Reading the interface between a minibinder and a YdhG-like protein

The target was a YdhG-like domain-containing protein from the Bacteroidota/Chlorobiota group, or possibly one domain of it. Its site spanned strands and loops, mixing aromatic and aliphatic side chains with lysines and arginines.

Target sequence: MMSYFKCEIFSQKLYPKLISGSIKSMKKTTTKLSDKELVTAHIQNLESGLQKVIEAIRQSILSTDKEIGERIKWNNPSFYYTGEMKEFDPKEFKRELIIMNLFKNRIMLVFPSGAKVNDKSGLLEGEYKDGRRITVFKDIEDFKAKEKQLKKIIKDWLKLIEK

Starting minibinder, 93 residues: SLIERLEEVTEELAEKEDEPSEERDELFDEIFSLLNELAQTSSKKDEIQETRSKVFLGAFSSGDEEEEDEEGFYSMKQSVALLRKLVKELKNQ

This is the structural model for those sequences.
């Protein structure tokens, strides 16, 4: 047991409040990382076999539309709409498109408003009352086989946004 | 301690209304960060990570939701209960 922390490893959180901990020797000034840098660092801290598939999914989501941004939410990569949007009820059209729920080797994408998308492919699963839907990828080959459906769902979701 | 901090944040979460807000999202962010840190050093790593995965589902709940006893672990009430149970187990070592 560490009477200390794995001092290096706890800086892996890479959240603003703790970033300075791992590079304190620089007395850092603006060690606050961008959202892109935080997502990158999060992926780099995943198990090595998982890193490639998560990066592939990340790039596929981001490449679908220029107004898709990324950030860390709930200690996972998440993707949201960055563009203009009409005022909305926080309980309905949230900006959040996808939040990853990563556990061991399970690659789950959660779509908070997934029920609003008319998904004819069957990629979106679940019957949750709050409207969330999920999809799970087994590995990179499963993702590649489903990538077209994923991109179509993202595009259809973007069409629902009122500007 | 991390366990005491987790307990404090869990009780703050329990005081929030069952609907999304920036403050609630920040509490979940802190909870997930604490669970990640605890999992790295605890003999109960798998239990902590399983709790995180279930509590994650509760972070989507809205104020229009009724009690979720039929829907399982994705309500705020269920998430708080799971976190409280985990805190108790971690304190018992």
């Amino acid at each position: 047991m560490m009477s200390y922390f794995k001092c290096e490893i706890f800086s892996q959180k890479l959240y603003p409040k703790l970033i300075s901990g791992s590079i304190k020797s620089m007395k850092k000034t603006t060690t606050k990382l961008s959202d892109k840098e935080l997502v990158t660092a999060h992926i780099q801290n995943l198990e090595s076999g998982l890193q490639k598939v998560i990066e592939a999914i990340r790039q596929s989501i981001l490449s679908t539309d220029k107004e898709i941004g990324e950030r860390i939410k709930w200690n996972n990569p998440s993707f949201y709409y960055t563009g203009e949007m009409k005022e909305f009820d926080p309980k309905e059209f949230k900006r959040e498109l996808i939040i990853m729920n990563l556990f061991k080797n399970r690659i789950m994408l959660v779509f908070p408003s997934g029920a609003k998308v008319n998904d004819k492919s069957g990629l979106l699963e679940g019957e949750y009352k709050d409207g969330r839907r999920i999809t799970v990828f087994k590995d990179i080959e499963d993702f590649k086989a489903k990538e077209k459906q994923l991109k179509k769902i993202i595009k259809d979701w973007l069409k629902l946004i009122e500007k | 301690s991390l366990i005491e901090r987790l307990e404090e944040v869990t009780e703050e979460l329990a005081e929030k209304e069952d609907e999304p807000s920036e403050e609630r999202d920040e509490l979940f962010d802190e909870i997930f960060s604490l669970l990640n840190e605890l999992a790295q050093t605890s003999s109960k790593k798998d239990e902590i990570q399983e709790t995180r995965s279930k509590v994650f589902l509760g972070a989507f709940s809205s104020g229009d939701e009724e009690e979720e006893d039929e829907e399982g672990f994705y309500s705020m009430k269920q998430s708080v209960a799971l976190l409280r149970k985990l805190v108790k187990e971690l304190k018992n070592q």

All structures and outcomes here were predicted by computer, not measured. Mutations were made in the binder, each time on the running best.

1. With p.Ser33Val, predicted binding was about the same, so the starting design remained the running best. Ser33, in helix 2, had no consistent partner, whereas valine touched target Leu14 and Tyr15 in a shifted pose. Binder Pro20 also met target Lys91, but the added contacts brought no evident benefit.

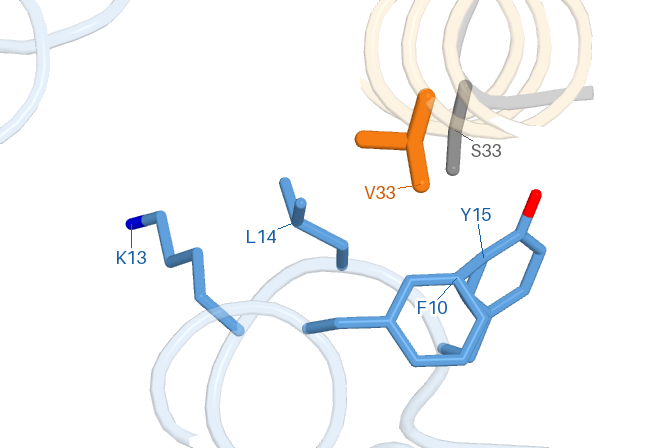
The p.Ser33Val mutation, with the old side chain gray, the new one orange, and target Phe10, Lys13, Leu14 and Tyr15 blue. In every panel, a dashed line is a polar contact in that particular model; the text follows the consensus of the predictions, so the two can differ.

2. Combining p.Arg52Trp and p.Phe56Thr in helix 3 gave a predicted loss. Position 52 traded a hydrogen bond to the target's Leu102 backbone for packing against Asn75, and the pose moved. Phe56 had rested against target Trp74, Ile99 and Asn101, while threonine only grazed Asn76. Either mutation could have been responsible.

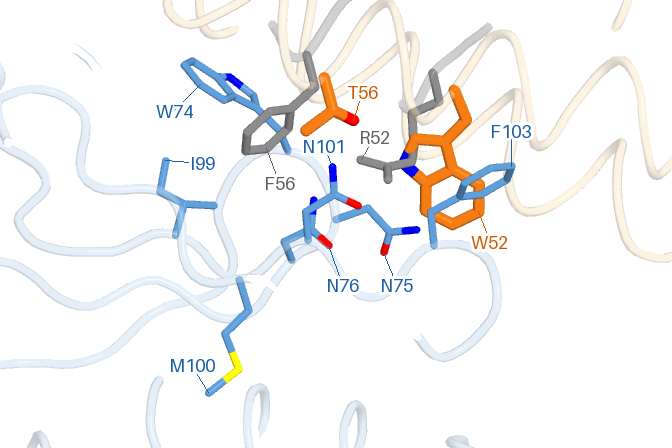
Mutations p.Arg52Trp and p.Phe56Thr with target Trp74, Asn75, Ile99 and Asn101.

3. The single mutant p.Phe56Asn was predicted to bind worse. Asparagine merely brushed target Trp74 and Asn76, the binder shifted, and its Leu57 backbone lost a hydrogen bond to target Arg132. A small polar amide probably could not replace the ring's hydrophobic surface, despite new contacts elsewhere.

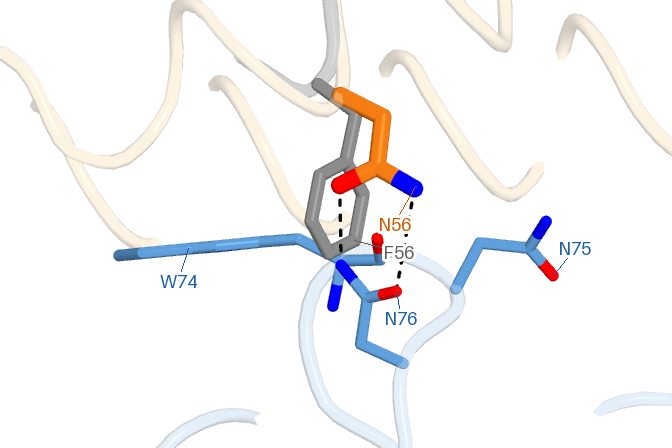
Mutation p.Phe56Asn near target Trp74, Asn75 and Asn76, with the old binder overlaid on the new pose.

4. After p.Phe28Leu and p.Leu57Met, the modelled interface improved, and both were carried forward. Leu28, in helix 2, still lay against target Trp74. Met57, in helix 3, kept the backbone bond to target Arg132 and also reached Met108, plausibly through its longer, flexible side chain. In the adjusted pose, binder Pro20 met target Lys91 and binder Glu67 engaged target Lys129. Neither mutation could be credited alone.

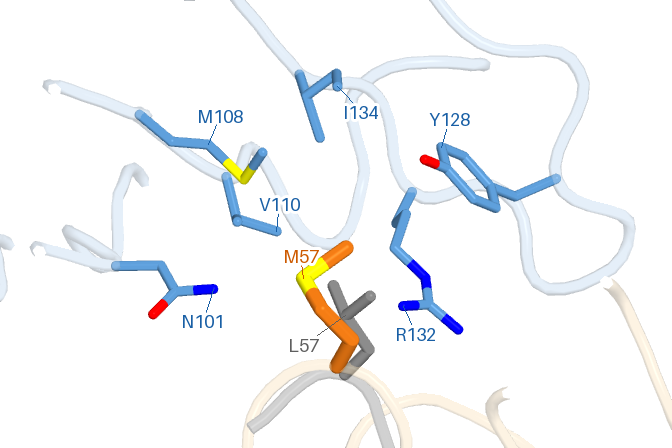
Mutation p.Leu57Met among target Met108, Val110, Tyr128 and Arg132.

5. Predicted binding was weaker with p.Gln49Leu. Both side chains touched target Phe103 from helix 3, so the local contact did not explain the result. The cost may have arisen farther away, where binder Glu67 released target Lys129 and binder Glu71 lost its salt bridge to target Arg106.

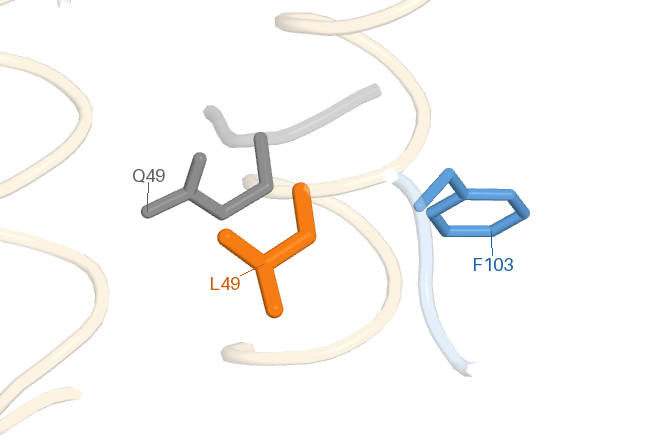
Mutation p.Gln49Leu beside target Phe103.

6. The pair p.Asp29Trp and p.Phe60Trp produced a large predicted loss. Asp29, in helix 2, had hydrogen-bonded to the target's Trp74 backbone, while loop residue Phe60 had nestled among target Trp74, Phe93, Ile99, Val110, Pro112 and Arg132. The variant could not be placed reliably, so crowding by the bulky indoles and loss of that bond were only possible explanations.

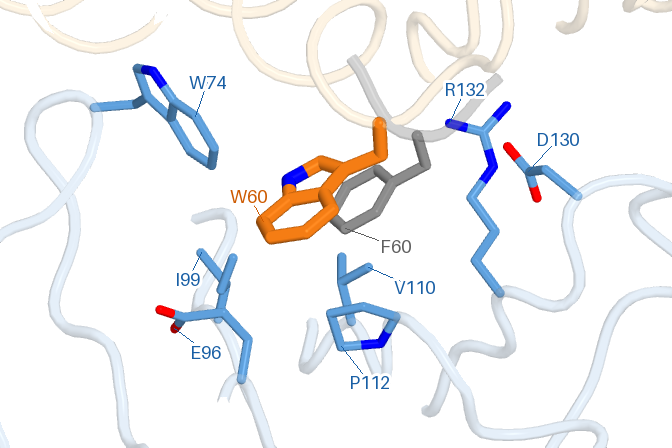
Mutation p.Phe60Trp with target Trp74, Ile99, Val110, Pro112 and Arg132.

7. Together, p.Asp29Leu and p.Ala59Trp were predicted to destabilize the complex greatly. No trustworthy arrangement emerged. Leucine's side chain cannot reproduce the aspartate's hydrogen bond, and Ala59, in helix 3, had sat against target Trp74, where there may have been little room for tryptophan.

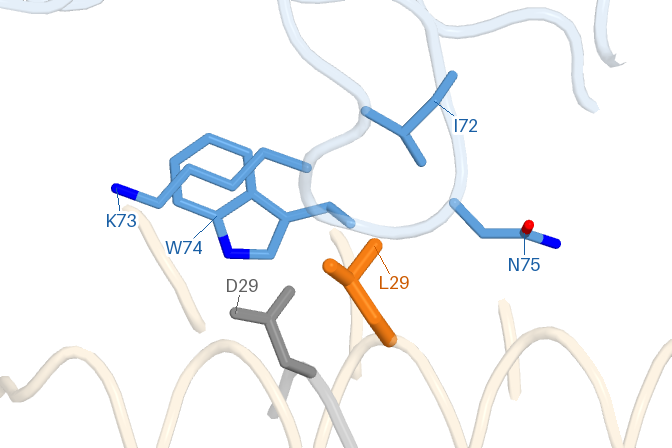
Mutation p.Asp29Leu alongside target Ile72, Lys73, Trp74 and Asn75.

8. A variant carrying p.Phe56Tyr and p.Phe60Glu was predicted to bind far worse, and its placement was uncertain. Both phenylalanines had covered target Trp74 and Ile99. Burying a hydroxyl or a carboxylate there would probably be costly, though their effects were not separated.

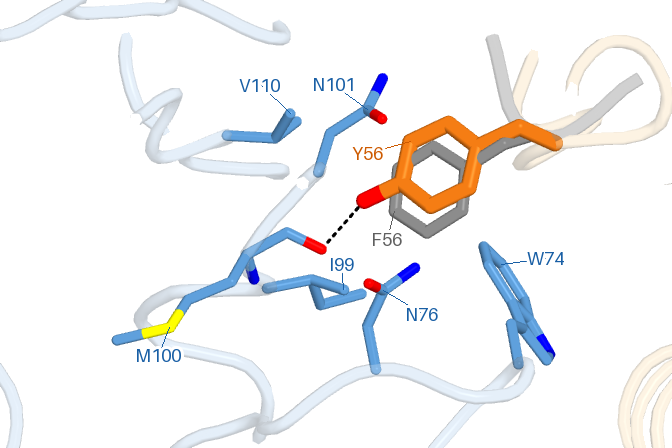
Mutation p.Phe56Tyr near target Trp74, Ile99, Met100 and Asn101.

9. The modelled interface deteriorated with p.Asp29Ser and p.Met57Leu. The shorter serine hardly reached target Trp74 and lost the bond to its backbone. Restoring Leu57 preserved the backbone bond to target Arg132 but gave up packing against Met108, and binder Glu67 lost its hydrogen bond to target Lys129. Any of these losses could have contributed.

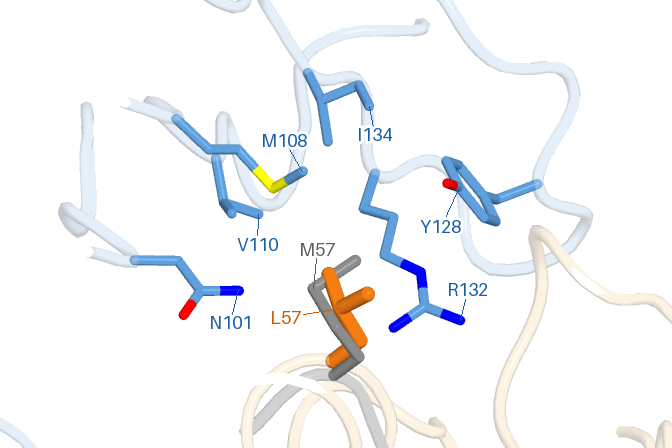
Mutation p.Met57Leu with target Met108, Val110, Tyr128 and Arg132.

10. Introducing p.Ser61Thr brought a predicted gain, and it joined the running best. Both residues only skimmed target Asp130 and Arg132, while binder Phe56 lost contact with target Asn76 and Met100, so the contacts did not explain the gain. Threonine's branched side chain might have restrained this binder loop.

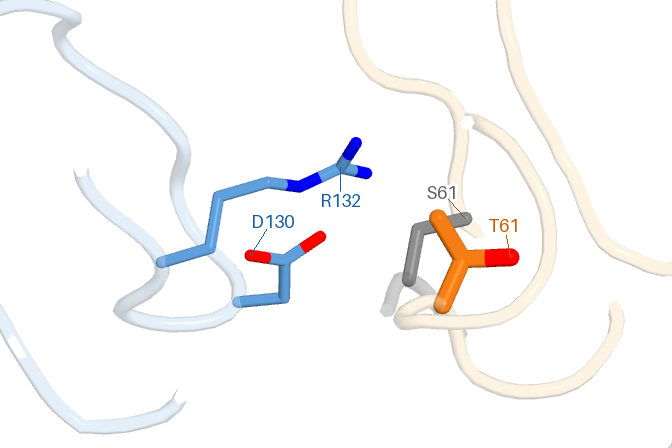
Mutation p.Ser61Thr next to target Asp130 and Arg132.

11. With p.Phe56Val, predicted binding was much weaker. Valine retained contact with target Asn101 but lost Trp74 and Ile99, and the binder moved. This single mutation suggested that hydrophobicity was insufficient at position 56 without the ring's reach and flat face.

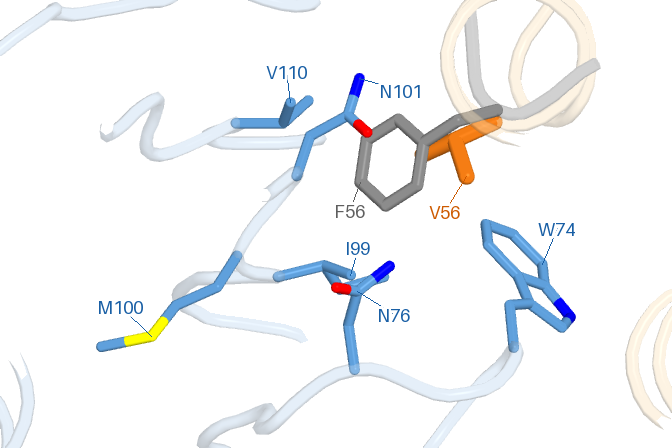
Mutation p.Phe56Val among target Trp74, Ile99, Asn101 and Val110.

12. The p.Glu67Tyr variant, altered in the binder's first strand, was predicted to bind worse. Tyrosine removed a negative charge near target Asp130 and kept the hydrogen bonds to the Lys129 and Asp130 backbone. However, it no longer packed against Asp130, and binder Asp69 lost its hydrogen bond and packing with target Tyr128. Those losses may have outweighed any relief of repulsion.

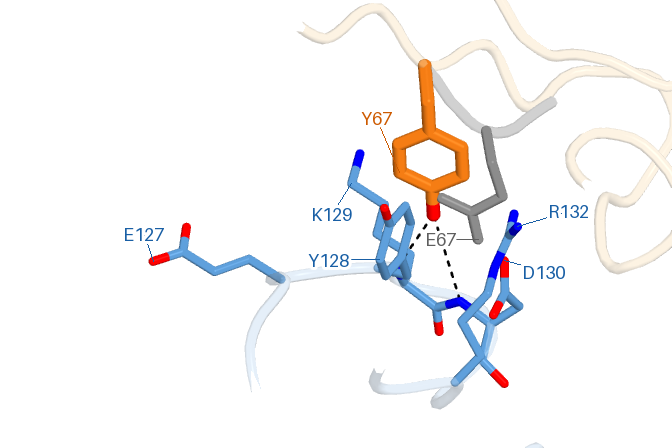
Mutation p.Glu67Tyr beside target Tyr128, Lys129 and Asp130.

13. On its own, p.Asp29Val caused a large predicted loss. Valine touched target Phe10 instead of bonding to the Trp74 backbone. This supported a role for the aspartate's hydrogen bond, consistent with the earlier paired mutations at this position.

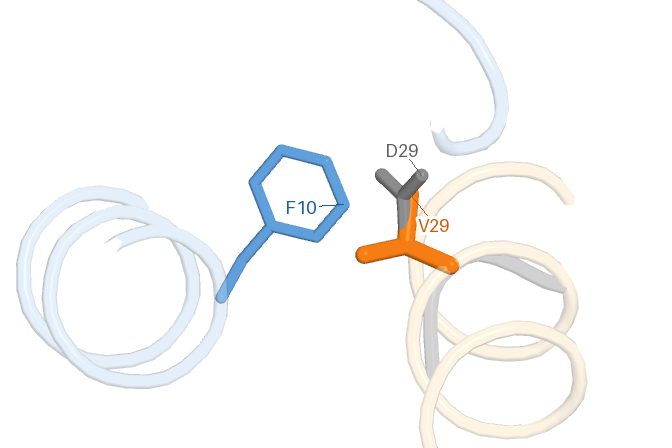
Mutation p.Asp29Val and target Phe10, with the old binder superimposed on the new pose.

14. Pairing p.Met57Leu with p.Phe60Ser made the modelled interface deteriorate sharply. Position 57 kept its backbone bond to target Arg132. Ser60 also bonded to that arginine, but the ring's packing against target Trp74, Ile99, Val110 and Pro112 vanished. The pose changed, and binder Glu67 lost its bonds to target Lys129 and Asp130. Removing the ring seemed the likelier cause, although it was not tested alone.

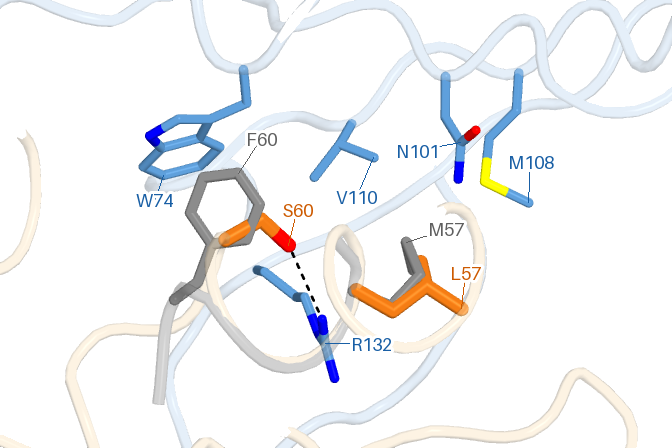
Mutations p.Met57Leu and p.Phe60Ser near target Trp74, Met108, Val110 and Arg132, with the old binder overlaid on the new pose.

15. The combination of p.Leu28Glu and p.Glu71Val was predicted to destabilize the complex severely, leaving no dependable pose. Leu28 had offered target Trp74 a nonpolar surface, and loop residue Glu71 had formed a salt bridge with target Arg106. Adding charge at the first position or removing it at the second could each have hurt.

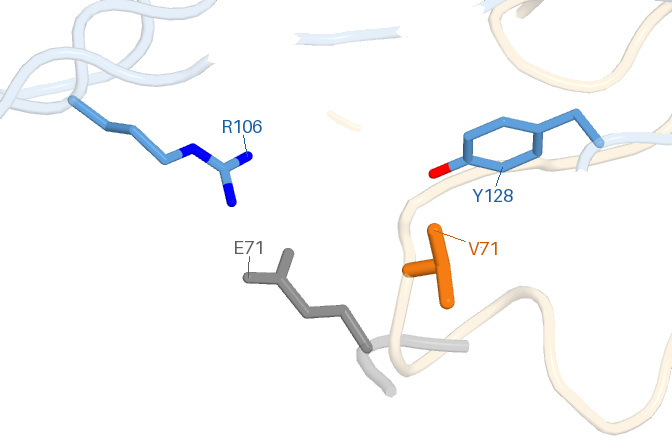
Mutation p.Glu71Val with target Arg106 and Tyr128, the variant superimposed on the earlier design's pose.

16. With p.Pro20Leu and p.Glu37Asp, predicted binding was stronger, and both were kept. Loop residue Pro20 had only grazed target Lys94, whereas leucine lay against Pro90 and Lys91, which both offer nonpolar carbon. Position 37, in helix 2, had no lasting contact before or after. Elsewhere, binder Phe32 and Arg52 reached target Phe103, and binder Glu50 gained a salt bridge to target Lys104 as binder Glu19 lost one to target Lys91. Leu20 offered the more direct explanation, but its effect was not isolated.

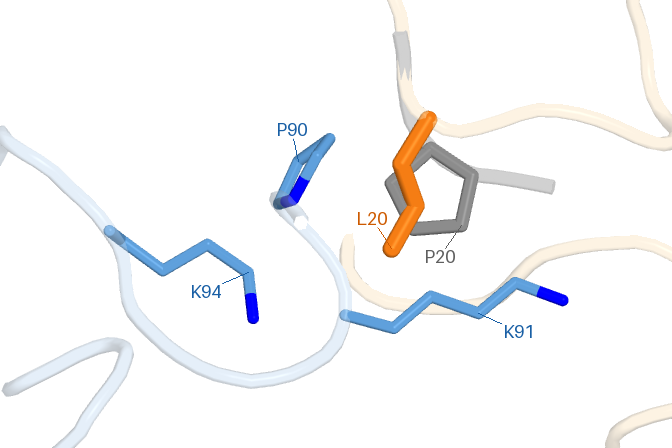
Mutation p.Pro20Leu alongside target Pro90, Lys91 and Lys94.

17. The p.Phe56His variant was predicted to bind far worse. In a shifted pose, histidine still touched target Trp74, Asn101 and Phe103 and added hydrogen bonds to Asn101 and the Met100 backbone, but it lost Ile99. The new bonds apparently could not compensate for a smaller, more polar ring.

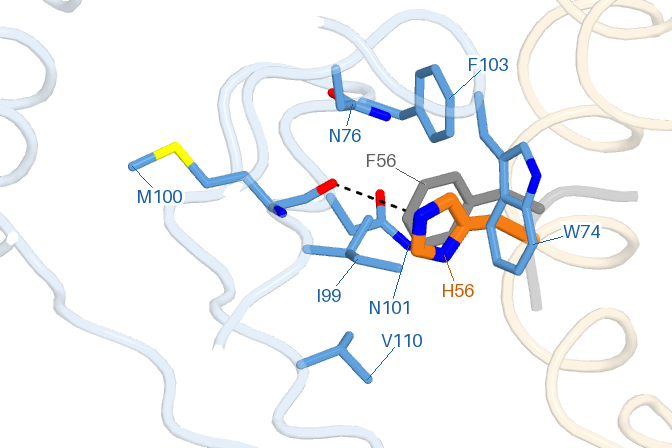
Mutation p.Phe56His among target Trp74, Ile99, Met100, Asn101 and Phe103.

The overall best was variant 16, carrying p.Pro20Leu, p.Phe28Leu, p.Glu37Asp, p.Leu57Met and p.Ser61Thr. It was predicted to bind far better than the starting design, with a confidently modelled interface.

Final sequence: SLIERLEEVTEELAEKEDELSEERDELLDEIFSLLNDLAQTSSKKDEIQETRSKVFMGAFTSGDEEEEDEEGFYSMKQSVALLRKLVKELKNQ

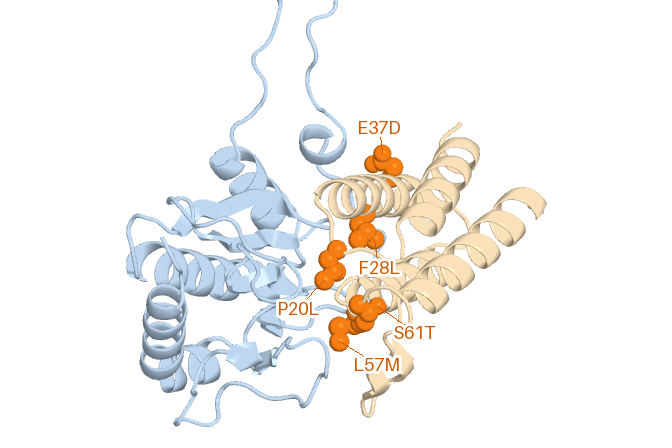
The final complex, with the target pale blue, the binder pale orange and side chains that differ from the start as orange spheres.

The predictions favored a binder that surrounded target Trp74 and covered the neighboring hydrophobic surface. Binder Phe56 and Phe60 spanned target Trp74 and Ile99, supported around the tryptophan by binder Leu28, Phe32 and Ala59, while binder Asp29 bonded to its backbone. The evidence was clearest for phenylalanine at 56 and aspartate at 29, since positions 28, 59 and 60 changed only in pairs.

Around that center, the predictions favored binder Thr61 and, less certainly, the nonpolar Leu20 and Met57. The best model also retained acidic residues, with binder Glu67 and Asp69 along the target's Tyr128 loop and binder Asp25, Glu50 and Glu71 paired with target Lys73, Lys104 and Arg106, respectively. The predictions argued against smaller or more polar residues at binder position 56, nonpolar ones at 29, leucine at 49 and tyrosine at 67. More tentatively, they disfavored replacing Phe60 or Glu71, enlarging Ala59 and putting charge at position 28.